A tryptophan, set among strands rich in valine and glutamate, marks the binding site on this target, an intracellular proteinase inhibitor BsuPI domain-containing protein from Geomicrobium. The binder is a nanobody, numbered sequentially along its chain. All structures and binding outcomes here are computed predictions, and none is measured in an experiment.

Target: MLALKVNAVNEKKGVTVWVSVQNESEEVAELLFNTSQRISIAVYDDNQKRVYRSESEWMYLQVVEHVMLQANEEVVFQEKMPSSYFEEGHTYKGSVRLAVHTINDEKTLQQPQTFTFTRQELS

Starting nanobody: EVQLVESGGGVVQPGGSLRLSCVASRIIVSNRQIAWYRQTPGNQRDWLATIYYYGLTSYADSVKGRFTVSRDNAKNTVYLQMNSLRPEDTALYYCRDVLSNYWGQGTLVTVSS

Predicted complex (target, then binder):
């Protein structure tokens, strides 16, 4: 079982989303990705309008890769969301999921992990 | 291709200390997630510690407080400082660039009186 923890951090150029992925099982987890994408983020404003989506901002290599996580091992992925998507002082709701195709050769419906942040430019 | 070379293993008495080195080539360790593992015969490799971007670190419960991972960017090297060693810490120790799945050949640590 993989556990996700999400942290969004304000920076000068935008908001960086850090996603910690931990293998909470006692078995090695083989994460197979069909592209270079690792996480998929969607962000919504207070009117529930989607203002950011990973797949709209970034281009991904069409290569198959895998990541091996030992028992209890943690790995970190990140995505930087440009400042232009967000207004100062506004609060946003986001969801993130692993862009994983299979875990140990099984297709898995990944539950999105939700998070919130308030855009605060460093002034 | 990524190359990681572990060194610094040896024989030490219980309660002693050792510092392991993981020297990298063809990657820059400050841009990577470099982790330490150990393995005993017949078992899977156990994750011990990872050093991330900006020097953030994470530890397995079994070694927290005794082991410290650190990095010297000028030498392109990641270290594992092991203190208060116990006989159960006897193992072959590996480093890995986590996202590339590249493993070194390991360095042996033996803790015995």

At the start, the nanobody's CDR2 covers target Trp18, Glu74 and Val76, while CDR1 also reaches Val76 and CDR3 meets the stretch from Val67 to Phe77. Framework Tyr37 and Trp47 rest against target Gln70 and Glu73. Every mutation below is in the nanobody.

Gln33Ile + Ser58Asp makes predicted binding far weaker than the starting design's, and no reliable complex emerges. Gln33 in CDR1 lies against target Val76 and hydrogen bonds to its backbone, which an isoleucine side chain cannot do. Ser58 in CDR2 hydrogen bonds to target Glu74, which aspartate would probably repel. Either change could be responsible.

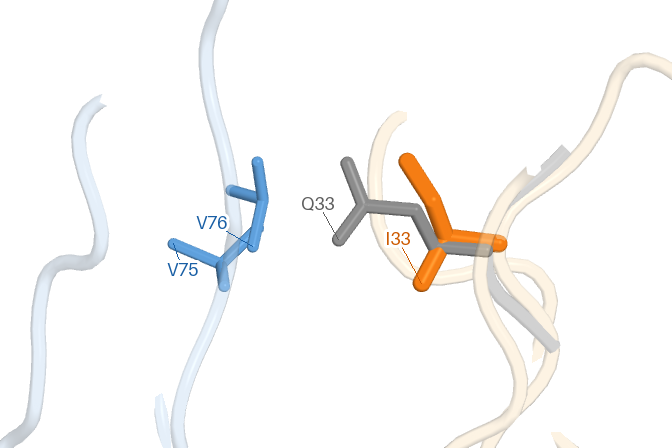
Gln33Ile overlaid on the earlier pose beside target Val75 and Val76, with the old side chain gray, the new one orange and target residues blue. In every panel, a dashed line is a polar contact in that particular model; some don't hold up in repeat predictions, and the text doesn't count them.

Val98Leu is expected to reduce affinity sharply. Val98 in CDR3 sits against target Val75, and with leucine there the nanobody has no dependable placement. Both side chains are hydrophobic, so the likely difficulty is size: there may be no room for the extra carbon.

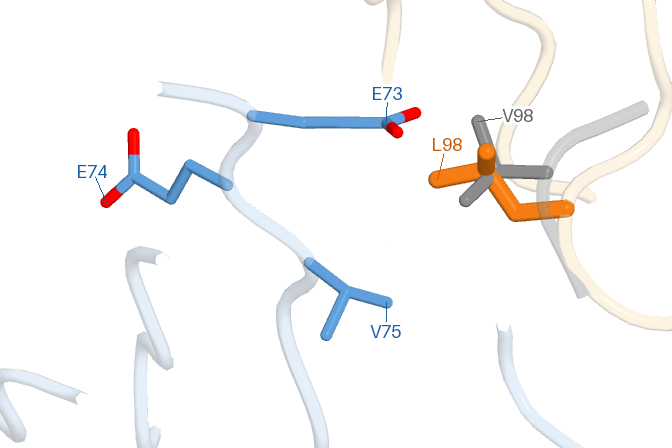
Val98Leu with target Glu73, Glu74 and Val75.

With Tyr52Phe + Tyr53Phe, the modelled interaction gets stronger. In CDR2, Tyr52 hydrogen bonds to the side chain and backbone of target Glu74 and touches Val76. Phe52 gives up those bonds and lies along Glu74, Val75 and Val76. Phe53 keeps the tyrosine's contact with target Trp18 and adds Gln78. Losing the hydroxyls may let the rings settle more closely on the strands, though their contributions cannot be separated. This mutant becomes the best design so far.

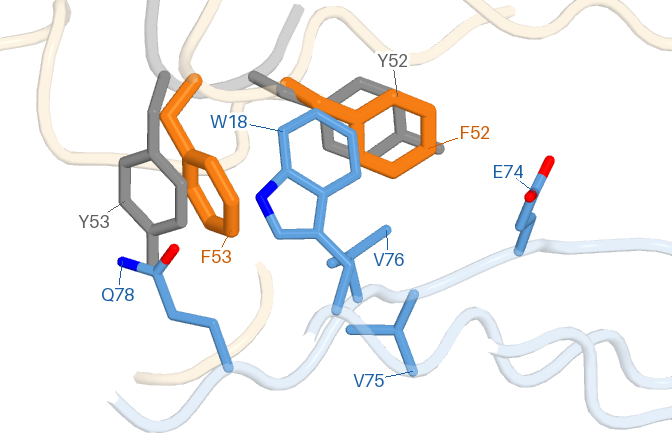
Tyr52Phe + Tyr53Phe with target Trp18, Glu74, Val75, Val76 and Gln78.

Ser100Arg leaves predicted binding essentially unchanged. Neither serine nor arginine at this CDR3 position makes lasting contact with the target, so the added charge seems to find no partner. Serine stays.

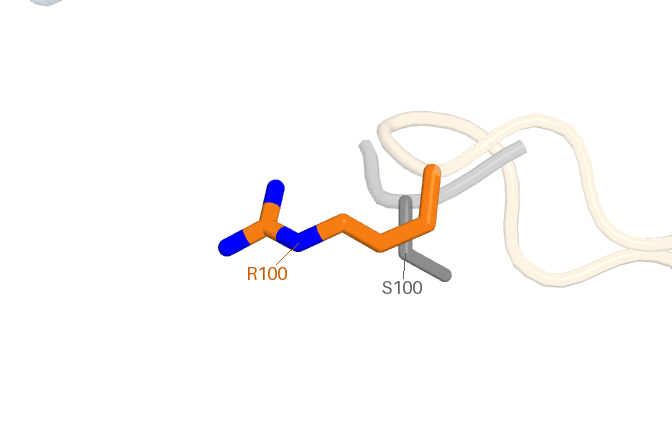
Ser100Arg, with no target residue near enough to be drawn.

Val98Ala is expected to enhance affinity. In the best design so far, Val98 only grazes target Glu73 and Val75; alanine does likewise and also brushes Val67 and Met68. The larger changes are elsewhere in CDR3. Nanobody Leu99 leaves target Val67, while Asn101 comes against target His66 and hydrogen bonds to its side chain and backbone. Taken with the leucine result, this suggests that a small residue at 98 gives the loop room to settle. Ala98 is carried forward.

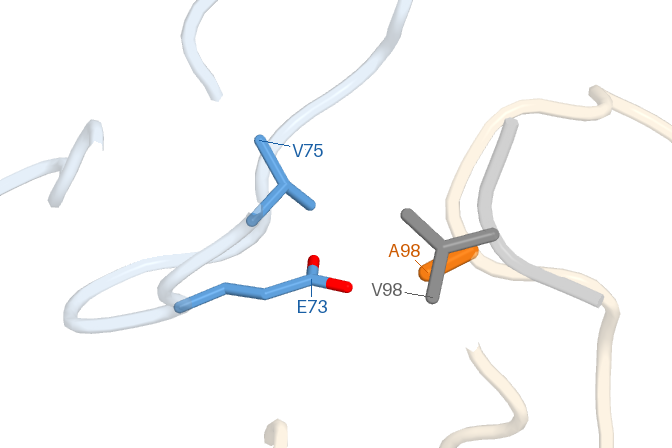
Val98Ala with target Glu73 and Val75.

For Gln33Arg + Leu99Asn, predicted binding is much weaker, with no credible bound arrangement. Arginine is longer than Gln33 and may be unable to reproduce its bond to the target Val76 backbone. Asparagine puts a polar amide where Leu99 covers the hydrophobic target residues Val75 and Phe77. Both are plausible costs, and neither mutation is kept.

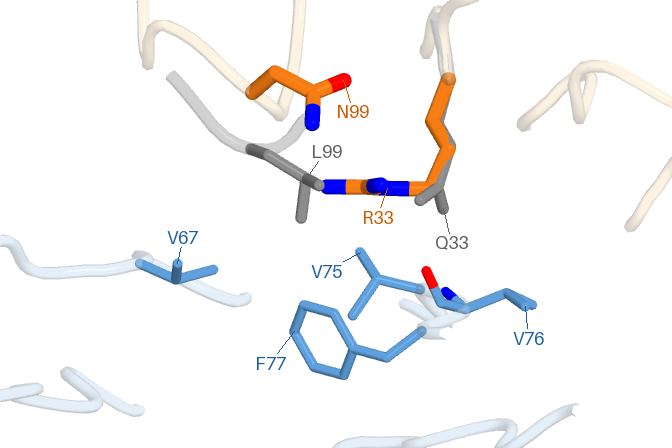
Gln33Arg + Leu99Asn overlaid on the earlier pose, with target Val67, Val75, Val76 and Phe77.

The modelled interaction gets weaker with Asn101Asp. The asparagine's hydrogen bonds to target His66 disappear, and aspartate only skims His66 and Met68. The side chains are similar in shape, but aspartate lacks the amide's hydrogen bond donor and brings a negative charge, which may be unwelcome near target Glu65. Asn101 remains.

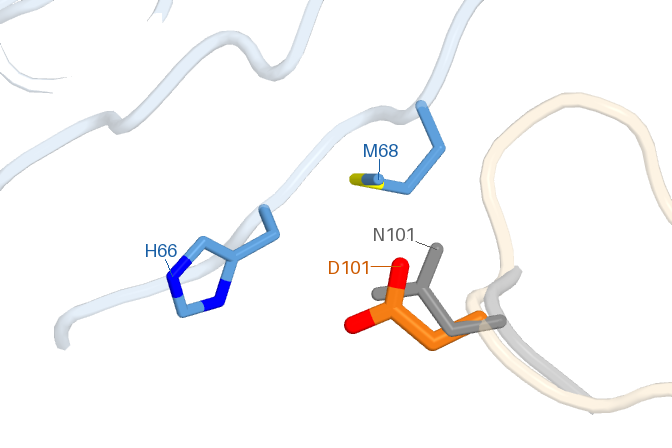
Asn101Asp with target His66 and Met68.

Ala35Asp + Arg96Lys greatly weakens predicted binding and leaves the complex undefined. Ala35 in CDR1 lightly touches target Glu73, so aspartate would put like charges close together. Arg96 in CDR3 forms a salt bridge with that same glutamate and hydrogen bonds to the target Met68 backbone. Lysine keeps the charge but may not span both partners. This mutant alone cannot show which change matters more.

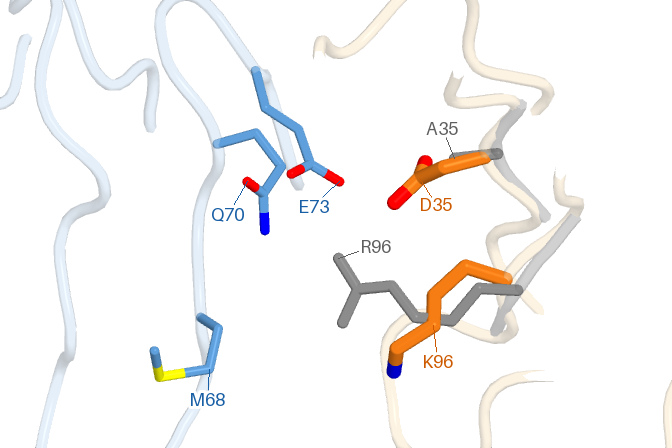
Ala35Asp + Arg96Lys overlaid on the earlier pose, with target Met68, Gln70 and Glu73.

Phe53Asn + Tyr54Arg is expected to reduce affinity severely. Both original CDR2 rings lean on target Trp18, and the mutant yields no trustworthy placement. Removing the two together may leave the indole poorly covered, or the arginine may be unfavorable near target Lys80. The best design so far keeps both rings.

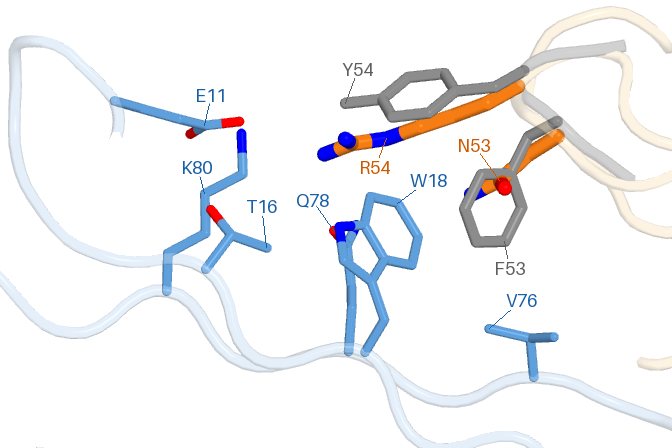
Phe53Asn + Tyr54Arg overlaid on the earlier pose, with target Glu11, Thr16, Trp18, Val76, Gln78 and Lys80.

Under Gln33Pro + Leu99Phe, the modelled interaction gets far weaker, and the nanobody finds no settled position. Proline cannot supply the glutamine's bond to the target Val76 backbone and may distort CDR1. Phenylalanine is hydrophobic like Leu99, but its rigid ring may fit less easily against target Val75 and Phe77. Both mutations are dropped.

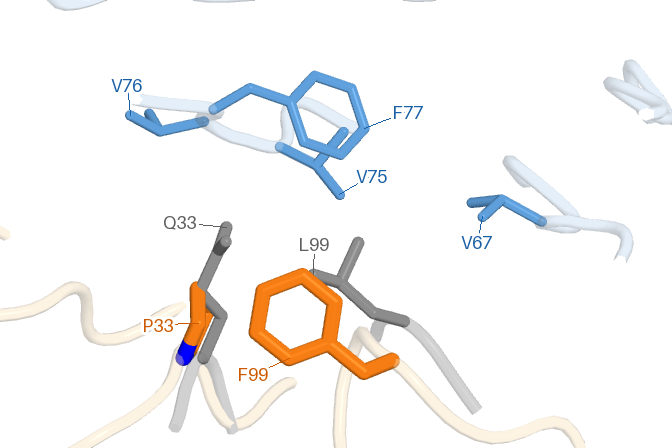
Gln33Pro + Leu99Phe overlaid on the earlier pose, with target Val67, Val75, Val76 and Phe77.

Predicted binding is much weaker for Gln33Val + Asn101Met, which gives no convincing complex. Each mutation exchanges an amide for a nonpolar side chain, at position 33 facing the target Val76 backbone and at 101 facing target His66. Losing those hydrogen bonds is a possible cause, but the effect cannot be assigned to either position.

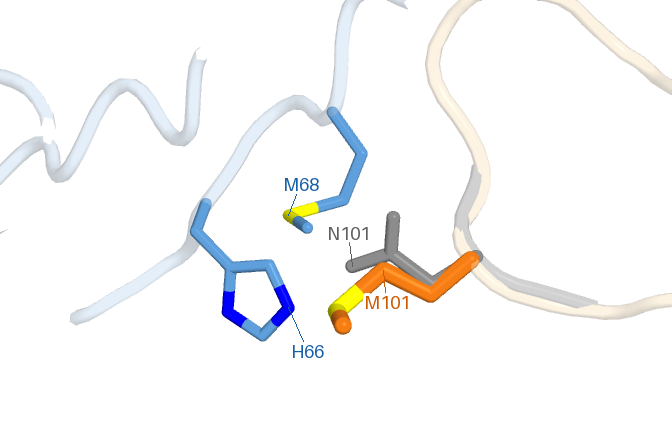
Asn101Met overlaid on the earlier pose, with target His66 and Met68.

Ile28Asp + Ser100Lys makes predicted binding stronger. Position 28 in CDR1 has no persistent target contact before or after. Lys100 just reaches target Glu65, which serine does not, and nanobody Asn101 trades its contacts with target His66 for one with Met68. Attraction between lysine and glutamate may help, but the contact is faint and arginine at 100 brought no gain, so the contacts do not fully explain the result. Both mutations enter the best design so far.

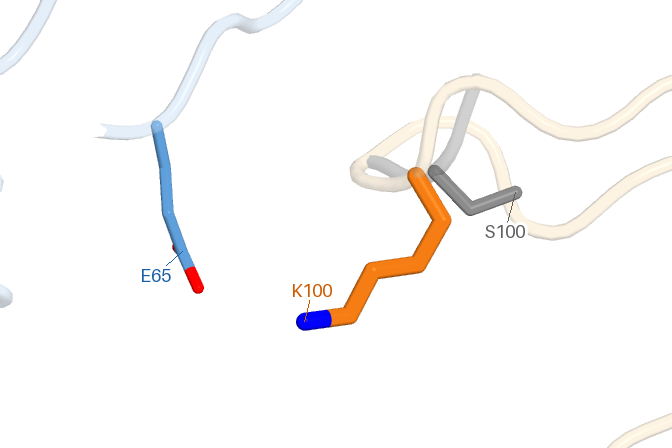
Ser100Lys with target Glu65.

Phe52Trp + Leu99Tyr is expected to reduce affinity by a large margin. Trp52 retains none of the phenylalanine's steady contacts with target Glu74, Val75 and Val76. Tyr99 still touches target Phe77 and gains a hydrogen bond to the Val76 backbone, but loses the leucine's contact with Val75. Nanobody Ser58 also lets go of target Glu74. The larger rings together seem to disturb the fit along this strand, and neither is adopted.

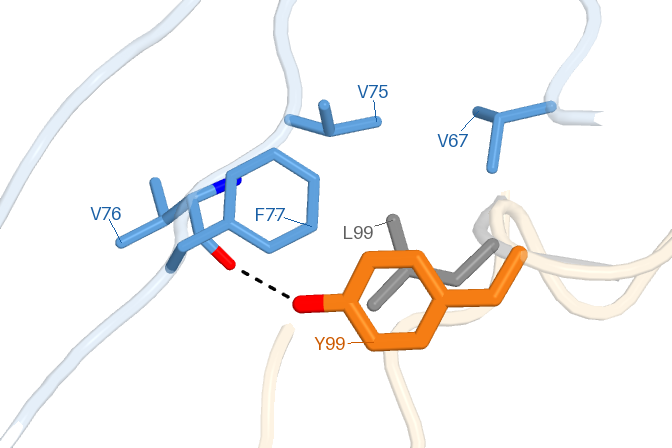
Leu99Tyr with target Val67, Val75, Val76 and Phe77.

With Gln33Trp, the modelled interaction gets much weaker, and no reliable binding geometry remains. Here the loss of Gln33 is tested alone. A bulky indole probably cannot reproduce the slim amide's fit against target Val76 and its backbone. The result is consistent with every earlier mutant that replaces this glutamine.

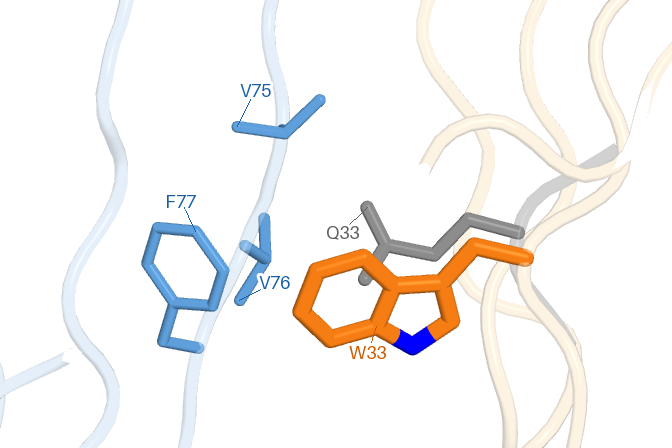
Gln33Trp with target Val75, Val76 and Phe77.

Asp28Thr + Phe53Pro has little effect on predicted binding. Position 28 stays clear of the target. By this stage Phe53 only brushes target Gln78, and proline makes no lasting contact, while nanobody Phe52 loses touch with target Glu74. Neither Asp28 nor the ring at 53 appears essential, but with no gain, both stay.

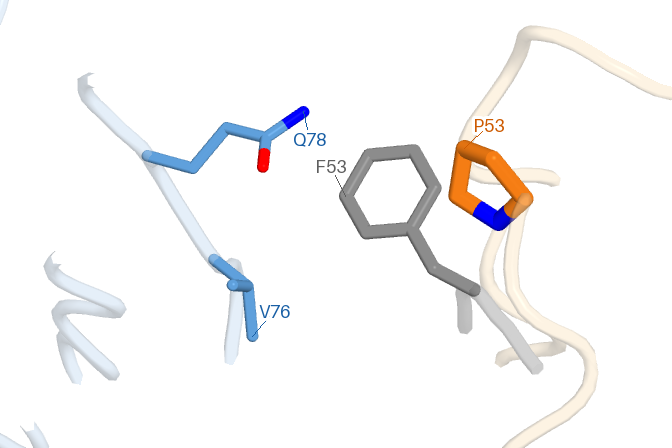
Phe53Pro with target Val76 and Gln78.

Predicted binding holds about steady with Tyr54Asn. Asparagine rests on target Trp18 as tyrosine does, so an aromatic ring is apparently not required here. That points to the arginine, or to changing both positions at once, as the trouble in Phe53Asn + Tyr54Arg. Tyr54 is retained.

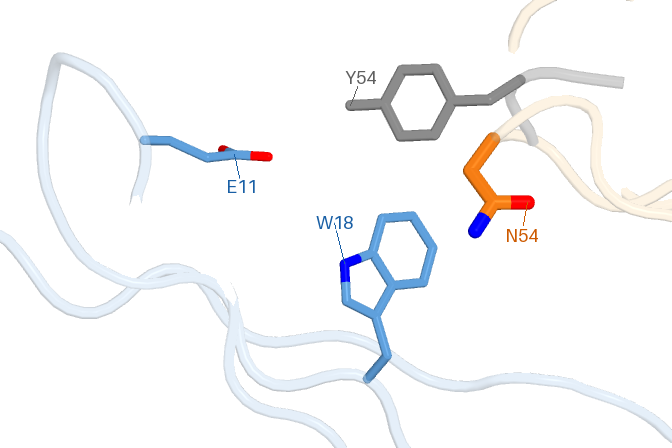
Tyr54Asn with target Glu11 and Trp18.

Phe52His + Arg96Lys is expected to leave affinity about where it is. His52 keeps the contacts with target Val75 and Val76 but not Glu74. Lys96 loses the arginine's salt bridge to target Glu73 and its backbone bond to Met68, which it now only grazes. Nanobody Asn101 also leaves Met68, while Tyr54 gains a hydrogen bond to target Lys80 that may compensate. Tolerance of lysine here makes Asp35 the likelier problem in Ala35Asp + Arg96Lys, although the backgrounds differ. This mutant is not carried forward.

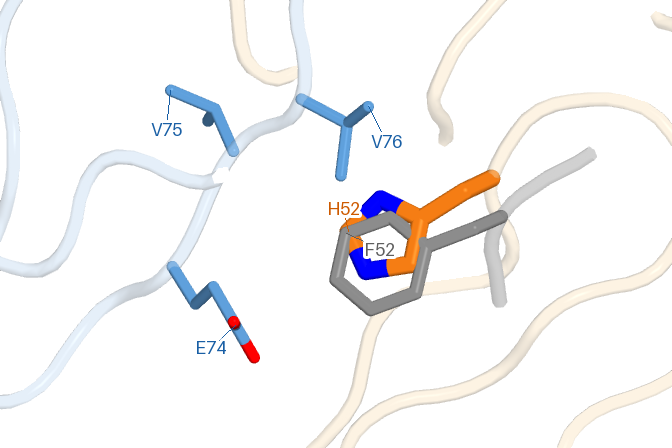
Phe52His with target Glu74, Val75 and Val76.

The best design overall carries Ile28Asp + Tyr52Phe + Tyr53Phe + Val98Ala + Ser100Lys. Its predicted binding is far stronger than the starting design's, and its interface is modelled with confidence.

Final nanobody: EVQLVESGGGVVQPGGSLRLSCVASRIDVSNRQIAWYRQTPGNQRDWLATIFFYGLTSYADSVKGRFTVSRDNAKNTVYLQMNSLRPEDTALYYCRDALKNYWGQGTLVTVSS

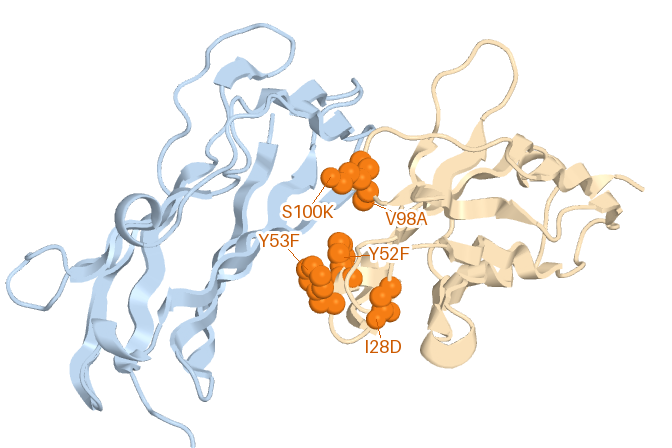
The final complex, with the target pale blue, the nanobody pale orange and the side chains that differ from the start as orange spheres.

The predictions favor a binder that closely follows the target strand from Glu73 to Phe77. On the nanobody, they favor glutamine at 33 for the Val76 backbone, a modest ring such as phenylalanine at 52 over Val75 and Val76, and a small residue at 98. Leucine at 99 covers target Val75 and Phe77, and every mutant replacing it is predicted to bind far more weakly, though always alongside another mutation.

Around this core, nanobody Ser58 bonds to target Glu74, Arg96 engages Glu73 and the Met68 backbone, and the neutral Asn101 lies on Met68. Framework Tyr37 and Trp47 also meet target Glu73, and Gln44 bonds to the Glu26 backbone, but these three positions are untested. Nanobody positions 28, 53 and 54 allow some variety, and lysine at 100 may help.

The predictions argue against replacing Gln33, adding bulk at 98, or enlarging 52 and 99 together. They also disfavor aspartate at 101 and, less certainly, at 35 and 58, where it would face the target's glutamates.